# Editing a nanobody against a Weissella Nudix hydrolase domain-containing protein

The target is a Nudix hydrolase domain-containing protein from Weissella.

Target sequence: MMVMENYFKALREKIGHDEIIMPGVAGVLFDATRTKVLLEKRGDGEVGWSLVAGMQNLGESSVTTIIREFKEEAGIDVAVTALIGVDSNFHHTFPSGDQAQIPMTLYEVKQTGGELRADGDETLSLEFVPLADNPKMYNIQHQLVIDQLQRRAPYGWFF

Starting nanobody, numbered sequentially along the chain: QVKLEESGGGLVQAGGSLRLSCAASERIPFQLATAWFRQAPGAEREFVAVIITRDGSTYYADSVKGRFTISRDNAKVTVYLQMNNLKREDTAVYFCAVGYNSPYPSNPAQYFYWGQGTQVTVSS

The two are predicted to dock like this:
């Protein structure tokens, strides 16, 4: 809720743009055939698809984070069904100039409730995109997930 | 997405030279690095050399320093390993790999795209 957003804002007020480690979480929701994955299209200037993902806030587990992110971004309740992998050495500079190394925990999820809907407010659209379409992801961290899914890499991979 | 293909391996006499190439299917992102590893029969994969995409910095295993040179083309899609003064212990399958830039480049766990390898055999 508001406390989660305020944590990162307050931290940046103290440290400026310096690089920090910011844990992230992403989730893979397959369609019934397991040939498509739920992706978001960002219309805010970022080119490419994104997994449903977000930063882990102070006081959250990574599981709590991804459940919250699916509710916020896609309007659905989910349960985590598997750990897919960890990708821990991706470095990113945000448009603000803020810098982060983003270790990402990647989960498979299943829908347990709610109705899938894009936020609709500021440019999010949601689609089940075929893995076979080789979707272009907005950064290498998310692209690696698609690549690993396409090659059917056993779960539990780490980088 | 990135596919890697090694070439340039073969049979060479001790003291000779070979140049390996690693062709990538696309430009390597600046966050990443390209490395050579090698594996002799019955051994673990061993780090050889790495080049950092962002700035072209290079690092070498102690066993090859002064004999091997890693380099790249300006398009950053092909990485080379120039191997001079080859020795019998250099005999191995050589693998090209791409992964994150890391202060610990010898750890194969940092690399998530791998080629199929090219055989180098150094005869006495």
């Amino acid at each position: 809720m508001m406390v989660m957003e305020n944590y990162f804002k307050a931290l940046r007020e103290k440290i400026g743009h310096d690089e920090i480690i910011m844990p992230g979480v992403a989730g893979v929701l397959f369609d019934a055939t397991r040939t498509k994955v739920l992706l978001e299209k960002r219309g805010d200037g970022e080119v490419g698809w994104s997994l449903v993902a977000g930063m882990q806030n102070l006081g959250e587990s990574s599981v709590t984070t991804i459940i919250r992110e699916f509710k916020e971004e896609a309007g659905i309740d989910v349960a985590v069904t598997a750990l897919i992998g960890v990708d821990s050495n991706f470095h990113h500079t945000f448009p603000s100039g803020d810098q982060a190394q983003i270790p990402m925990t990647l989960y498979e999820v299943k829908q347990t409730g709610g109705e899938l809907r894009a936020d609709g407010d500021e440019t999010l659209s949601l689609e089940f995109v075929p893995l076979a379409d080789n979707p272009k992801m907005y950064n290498i961290q998310h692209q690696l997930v698609i690549d690993q899914l396409q090659r059917r890499a056993p779960y539990g991979w780490f980088f | 997405q990135v596919k890697l293909e090694e070439s340039g391996g073969g049979l060479v006499q001790a003291g000779g030279s070979l140049r390996l190439s690693c062709a990538a299917s696309e430009r390597i992102p600046f966050q990443l690095a390209t490395a050579w590893f090698r594996q002799a029969p019955g051994a673990e994969r061993e780090f050889v050399a790495v080049i950092i995409t962002r700035d072209g910095s290079t690092y070498y295993a102690d066993s090859v320093k002064g004999r091997f040179t890693i380099s790249r083309d300006n398009a950053k899609v092909t990485v080379y390993l120039q191997m001079n003064n080859l020795k019998r212990e250099d005999t191995a399958v050589y693998f090209c790999a791409v992964g994150y830039n890391s202060p610990y480049p010898s750890n194969p766990a940092q690399y998530f795209y791998w080629g199929q390898g090219t055989q180098v055999t150094v005869s006495s």

All structures and binding outcomes here are computed predictions, not laboratory measurements.

## Tyrosine 100 to asparagine

The binder's Tyr100, in CDR3, hydrogen-bonds to target Asp87 and rests against Asp87, Asn89 and Phe90. What happens with asparagine there?

The calculation strongly disfavors this candidate relative to the template, the best design so far, and finds no reliable binding pose. Asparagine can hydrogen-bond, but probably lacks the ring's reach and packing surface.

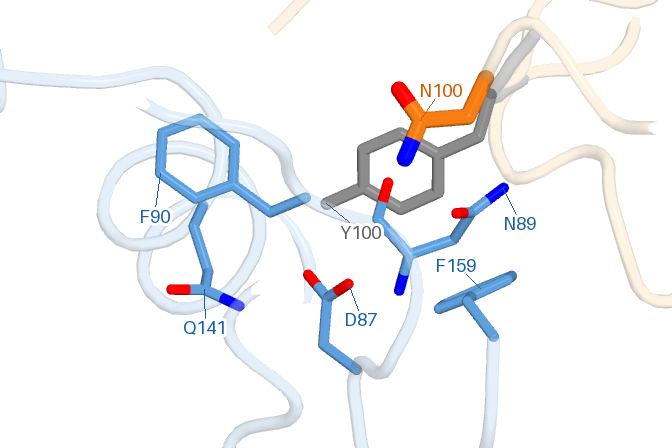
Tyrosine 100 to asparagine, overlaid on the template's pose near target Asp87, Asn89 and Phe90, with the old side chain gray, the new orange and target residues blue. Throughout, dashed lines are the polar contacts of just the one model drawn; a bond that most other predictions lack is treated as absent in the text.

## Tyrosine 100 to proline

How does proline fare in place of Tyr100, against target Asp87, Asn89 and Phe90?

It underperforms badly in silico, with no dependable pose. Proline lacks the hydroxyl and aromatic face, and its constrained backbone may also distort CDR3.

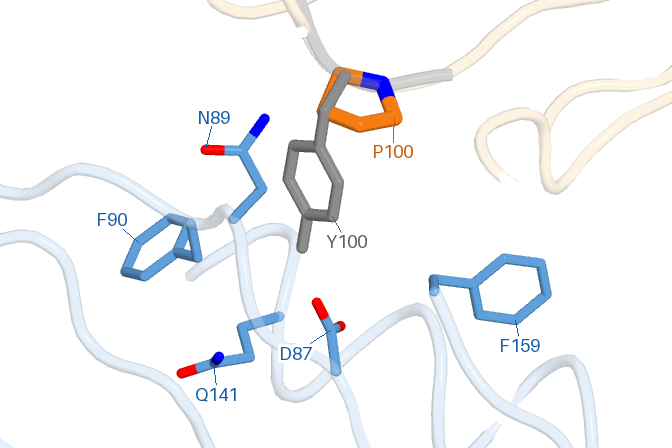
Tyrosine 100 to proline, overlaid on the template's pose near target Asp87, Asn89 and Phe90.

## Leucine 32 to valine

In CDR1, the binder's Leu32 leans on target Ile140. What does valine do here?

The edit is predicted to be deleterious, and the nanobody's placement becomes uncertain. Valine is also hydrophobic, but may be too short to reach Ile140.

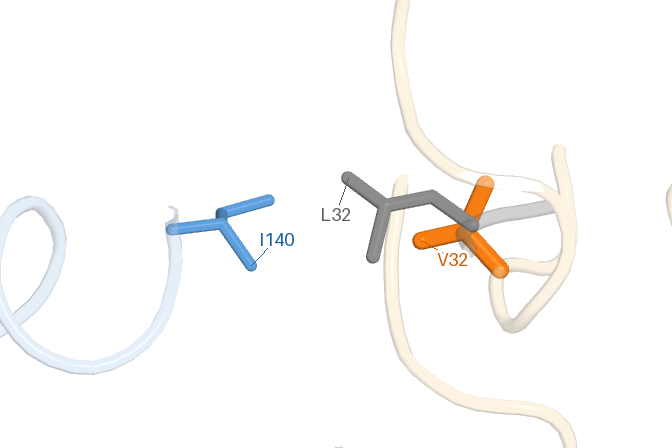
Leucine 32 to valine, beside target Ile140.

## Serine 102 to aspartate

Ser102 in CDR3 only grazes target Asn89. What if it becomes aspartate?

The calculation favors this candidate, which becomes the template. Asp102 hydrogen-bonds to Asn89, plausibly because its longer side chain brings an acceptor within reach of the target's amide.

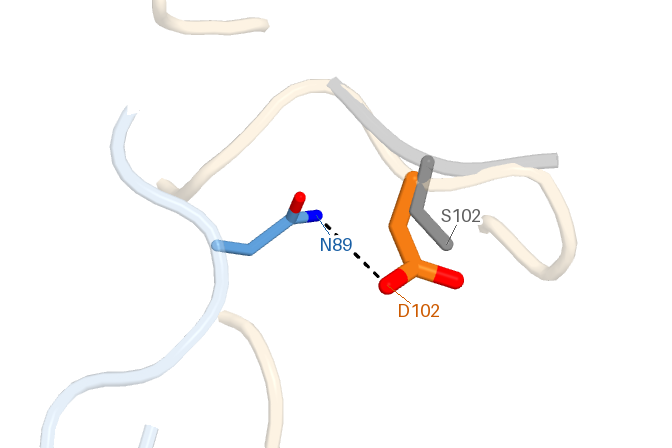
Serine 102 to aspartate, beside target Asn89.

## Phenylalanine 30 to serine, isoleucine 52 to arginine, threonine 53 to serine, aspartate 102 to serine

The binder's Asp102 bonds to target Asn89, while Phe30 in CDR1 and Ile52 and Thr53 in CDR2 make no lasting contact. How do these edits combine?

They are predicted to be roughly neutral, so the template stays. None of the new residues steadily touches the target, and binder Leu32 leaves Ile140. The contacts do not explain why these losses are tolerated.

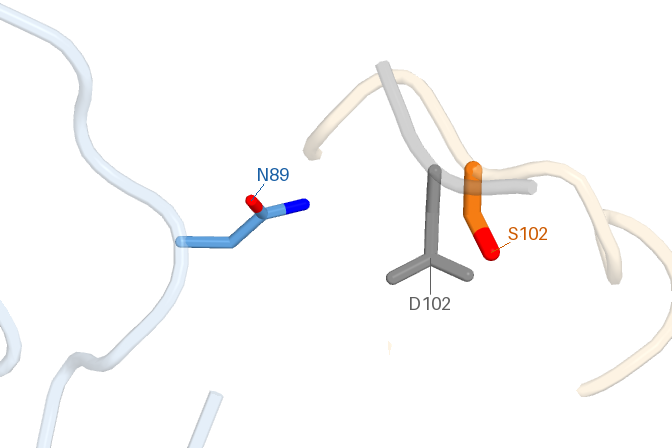
Aspartate 102 to serine, beside target Asn89.

## Tyrosine 100 to leucine

Can leucine take over from Tyr100 against target Asp87, Asn89 and Phe90?

It is heavily disfavored by the calculation, and no trustworthy pose emerges. Hydrophobicity alone seems insufficient on this partly polar patch, where leucine's side chain cannot hydrogen-bond to Asp87.

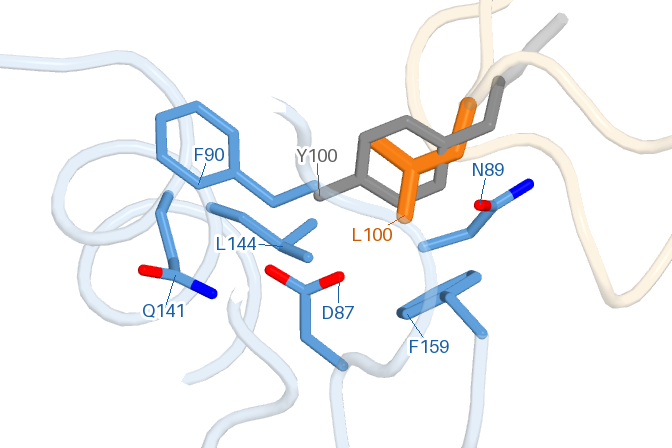
Tyrosine 100 to leucine, near target Asp87, Asn89 and Phe90.

## Phenylalanine 112 to leucine

Phe112 in CDR3 nestles against target Leu144 and Phe159, with a backbone hydrogen bond to Arg151. How does leucine compare?

The candidate falls far behind in silico and cannot be reliably placed. Leucine may be too short to span this hydrophobic patch.

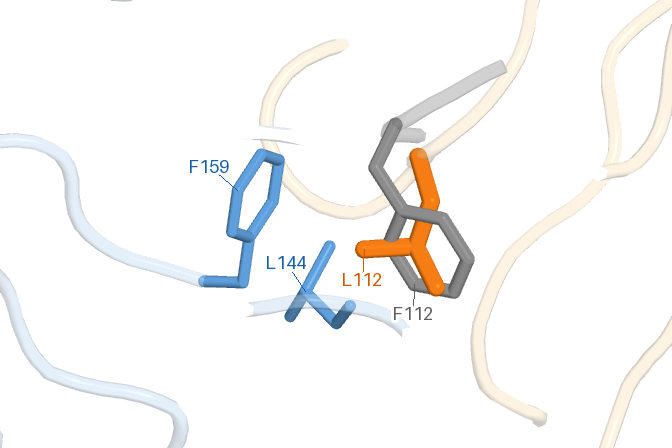
Phenylalanine 112 to leucine, near target Leu144 and Phe159.

## Asparagine 101 to arginine, tyrosine 111 to phenylalanine, phenylalanine 112 to tyrosine, tyrosine 113 to arginine

In CDR3, Asn101 has a backbone hydrogen bond to target Asn89, and Tyr111 brushes Phe159. Phe112 meets target Leu144, Phe159 and Arg151, while Tyr113 touches Ile140 and hydrogen-bonds to Asp147. What follows from editing all four?

The combination is predicted to be highly deleterious, leaving the pose unresolved. Added polarity at 112 and 113 could disturb hydrophobic packing, but no single edit can be blamed.

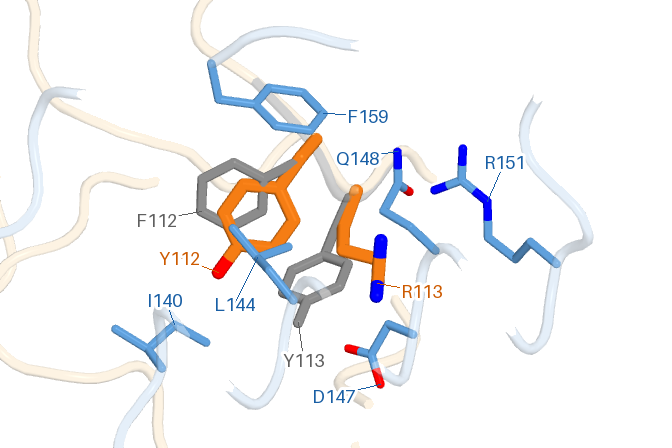
Phenylalanine 112 to tyrosine and tyrosine 113 to arginine, overlaid on the template's pose near target Leu144, Asp147 and Phe159.

## Leucine 32 to serine, tyrosine 100 to tryptophan, asparagine 101 to serine, tyrosine 111 to phenylalanine

These binder residues respectively meet target Ile140, the Asp87 patch, Asn89 and, faintly, Phe159. How do their replacements fare?

They underperform severely in silico, without a credible pose. Tryptophan may fit tyrosine's site poorly, or Ser32 may leave Ile140 uncovered; the effects cannot be separated.

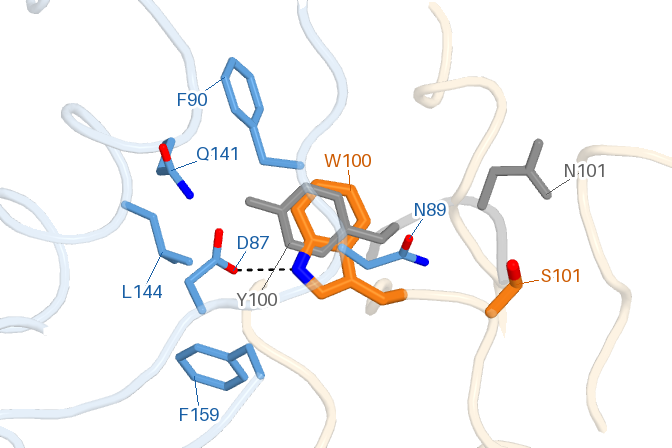
Tyrosine 100 to tryptophan and asparagine 101 to serine, near target Asp87, Asn89 and Phe90.

## Tyrosine 100 to lysine

The binder's Tyr100 hydrogen-bonds to the target's acidic Asp87. What about a positively charged lysine?

The calculation strongly disfavors it and yields no convincing complex. Lysine could in principle pair with aspartate, but probably cannot replace the ring lying against Asn89 and Phe90.

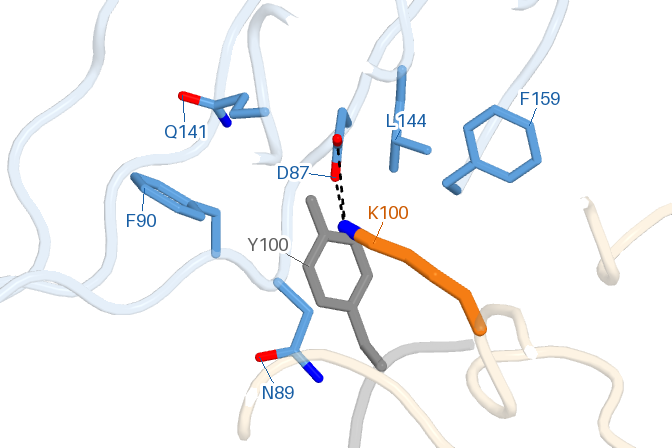
Tyrosine 100 to lysine, near target Asp87, Asn89 and Phe90.

## Leucine 32 to arginine

What happens when the binder's Leu32, resting on target Ile140, becomes arginine?

This edit is predicted to be very deleterious, and the pose is uncertain. A long, charged side chain likely suits the nonpolar Ile140 poorly.

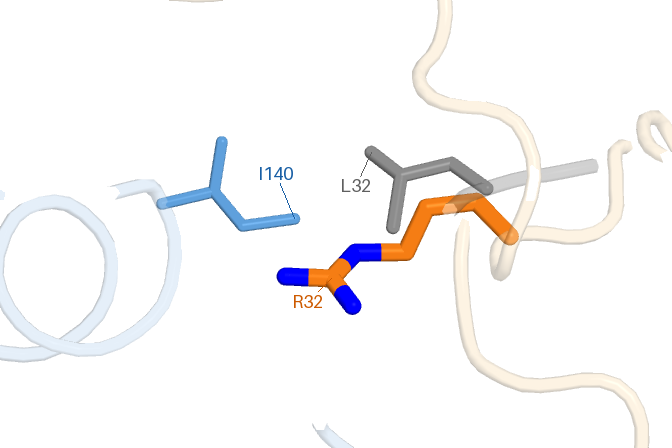
Leucine 32 to arginine, beside target Ile140.

## Proline 29 to asparagine

Pro29 in CDR1 has no persistent target contact. Does asparagine change anything?

The candidate outperforms the template in silico and replaces it. Asn29 lies against target Ile140. Elsewhere, binder Gln31 gains contact with His91 and Ile140, and binder Ala109 with Phe158. Removing proline's constraint may let CDR1 settle closer to the target.

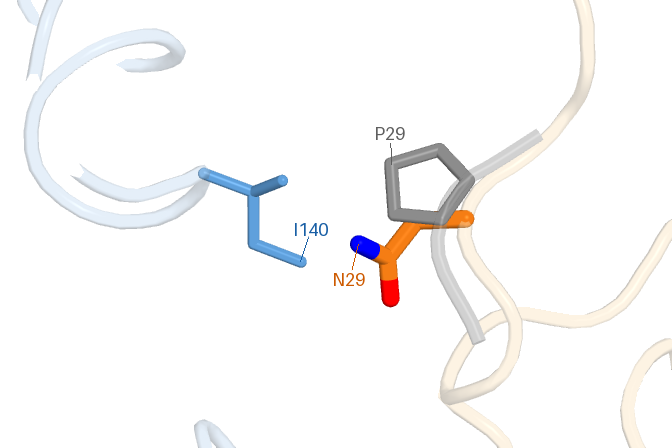
Proline 29 to asparagine, beside target Ile140.

## Leucine 32 to phenylalanine, tyrosine 100 to isoleucine, phenylalanine 112 to tyrosine, tyrosine 113 to aspartate

The binder's Leu32 touches target Ile140, Tyr100 the Asp87 patch, and Phe112 both Leu144 and Phe159. Tyr113 now lies along target Leu144, Asp147 and Arg151. What if all four change?

The result is sharply disfavored by the calculation, with no reliable placement. Losing Tyr100 may suffice, and Asp113 could repel Asp147, though this candidate isolates neither effect.

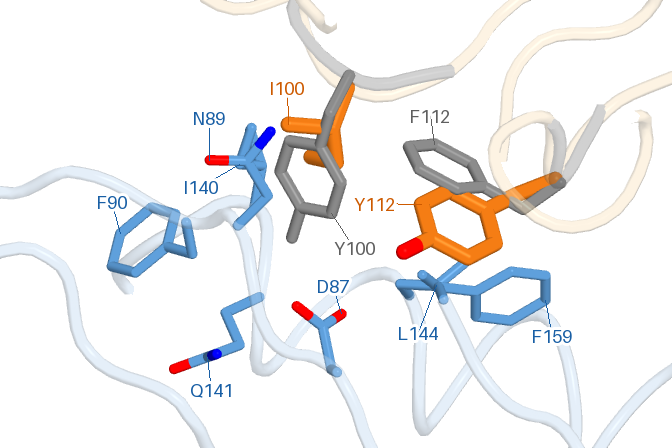
Tyrosine 100 to isoleucine and phenylalanine 112 to tyrosine, overlaid on the template's pose near target Asp87, Phe90, Leu144 and Phe159.

## Asparagine 29 to proline, phenylalanine 30 to aspartate, asparagine 101 to aspartate, tyrosine 104 to aspartate

The binder's Asn29 touches target Ile140 and Asn101 bonds to Asn89, while Phe30 and CDR3's Tyr104 have no stable partner. Where do these edits lead?

Little changes in silico, and the template is kept. Asp101 retains the backbone hydrogen bond, which apparently does not require asparagine. Binder positions 29, 31 and 32 lose Ile140, Ala109 loses Phe158, and Asp30 and Asp104 gain nothing steady, so the contacts leave the tie unexplained.

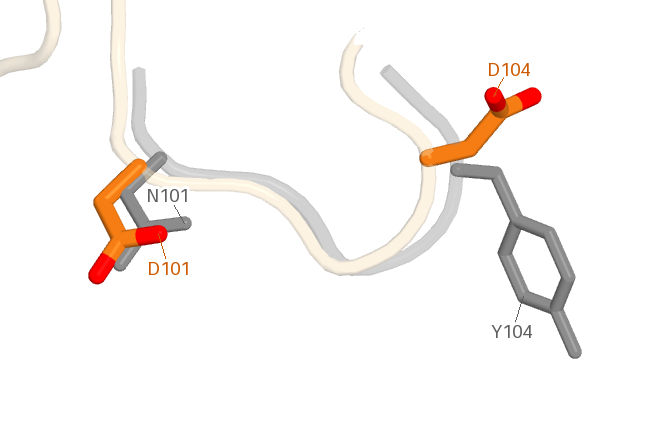
Asparagine 101 to aspartate and tyrosine 104 to aspartate, with no target residue near enough to draw.

## Glutamine 31 to isoleucine

Gln31 in CDR1 sits against target Phe90, His91 and Ile140, hydrogen-bonding to the His91 backbone. How does isoleucine do?

It is disfavored by the calculation. Ile31 keeps only the Phe90 contact, probably because it is shorter and has no side-chain amide to bond with.

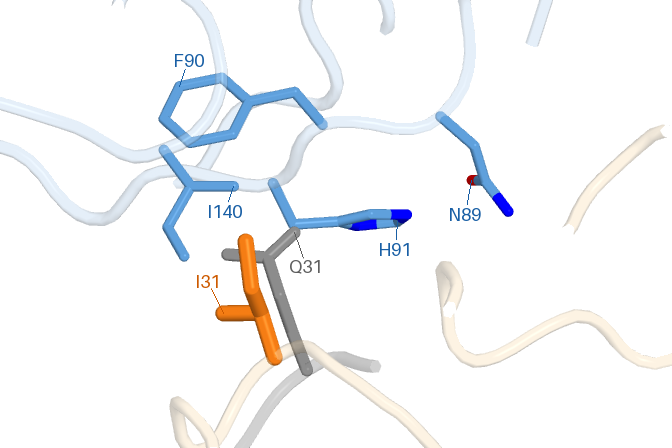
Glutamine 31 to isoleucine, near target Phe90, His91 and Ile140.

## Leucine 32 to methionine, alanine 109 to serine, tyrosine 111 to phenylalanine, tyrosine 113 to glycine

The binder's Leu32 meets target Ile140, Ala109 meets Phe158, and Tyr111 skims Phe159. Tyr113 hydrogen-bonds to target Asp147 and also touches Leu144 and Arg151. What is the joint effect?

The candidate greatly underperforms in silico, and its pose is undetermined. Glycine removes the whole Tyr113 side chain, a plausible cause, although the other edits may contribute.

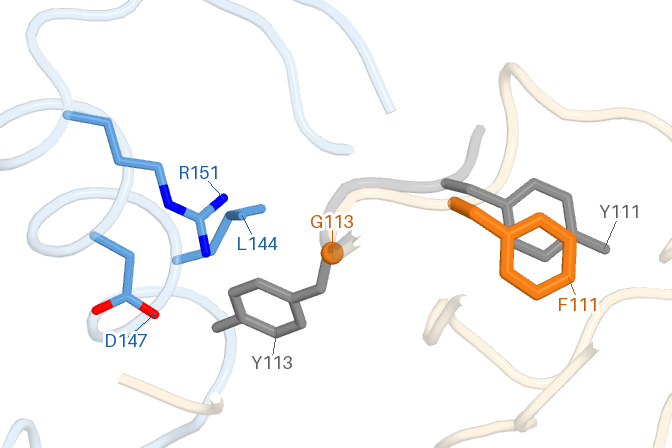
Tyrosine 113 to glycine and tyrosine 111 to phenylalanine, with target Leu144, Asp147 and Arg151.

## Isoleucine 28 to leucine, phenylalanine 30 to serine, alanine 109 to tryptophan, phenylalanine 112 to methionine

CDR1's Ile28 and Phe30 lack consistent contacts. In CDR3, Ala109 touches target Phe158, and Phe112 touches Leu144 and Phe159. How does this set fare?

It is predicted to be beneficial and becomes the template. Met112 keeps both hydrophobic contacts and makes a backbone hydrogen bond to target Arg151. Trp109 only brushes Phe158 and Phe159, Leu28 and Ser30 find no steady partner, and binder Tyr113 loses Leu144. Flexible, unbranched methionine may reach where leucine cannot, but the gain belongs to the whole set.

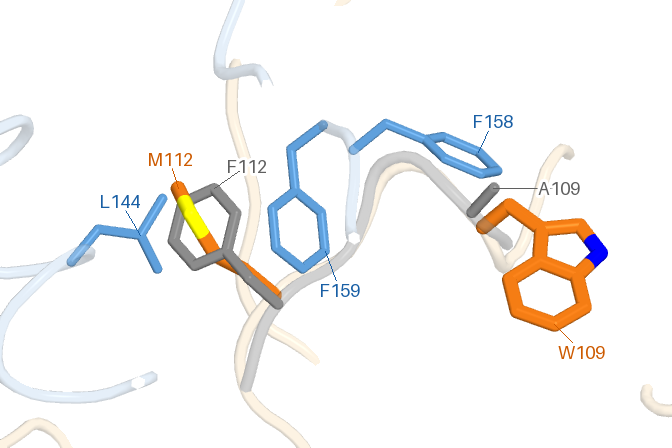
Phenylalanine 112 to methionine and alanine 109 to tryptophan, near target Leu144, Phe158 and Phe159.

## What does this target want from a binder?

The best design far outperforms the start in silico and has a confidently modelled interface. It carries isoleucine 28 to leucine, proline 29 to asparagine, phenylalanine 30 to serine, serine 102 to aspartate, alanine 109 to tryptophan and phenylalanine 112 to methionine.

Final sequence: QVKLEESGGGLVQAGGSLRLSCAASERLNSQLATAWFRQAPGAEREFVAVIITRDGSTYYADSVKGRFTISRDNAKVTVYLQMNNLKREDTAVYFCAVGYNDPYPSNPWQYMYWGQGTQVTVSS

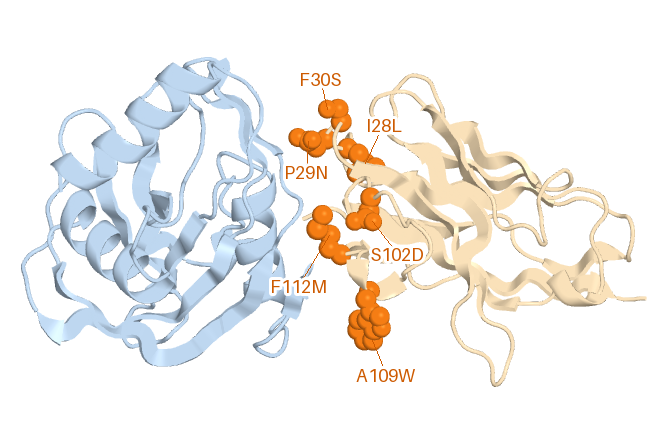
The final complex, with the target pale blue, the binder pale orange and side chains that differ from the start as orange spheres.

In CDR3, the predictions favor tyrosine at 100, offering a ring to target Asn89 and Phe90 and a hydrogen bond to Asp87. Position 112 suits a hydrophobic side chain with reach, methionine or phenylalanine, against target Leu144 and Phe159. Tyr113 bonds to Asp147 on the target's helix and seems worth keeping, though it is never edited alone. Position 101 holds target Asn89 through a backbone hydrogen bond. Aspartate is favored at 102, although its bond to Asn89 is not among the final contacts.

In CDR1, the predictions favor Asn29, Gln31 and Leu32 gathered around target Ile140, with glutamine's amide reaching the His91 backbone. The framework's Gln1 adds contact with target Asp147.

The predictions argue against replacing Tyr100, and against valine or arginine at 32, isoleucine at 31 and leucine at 112.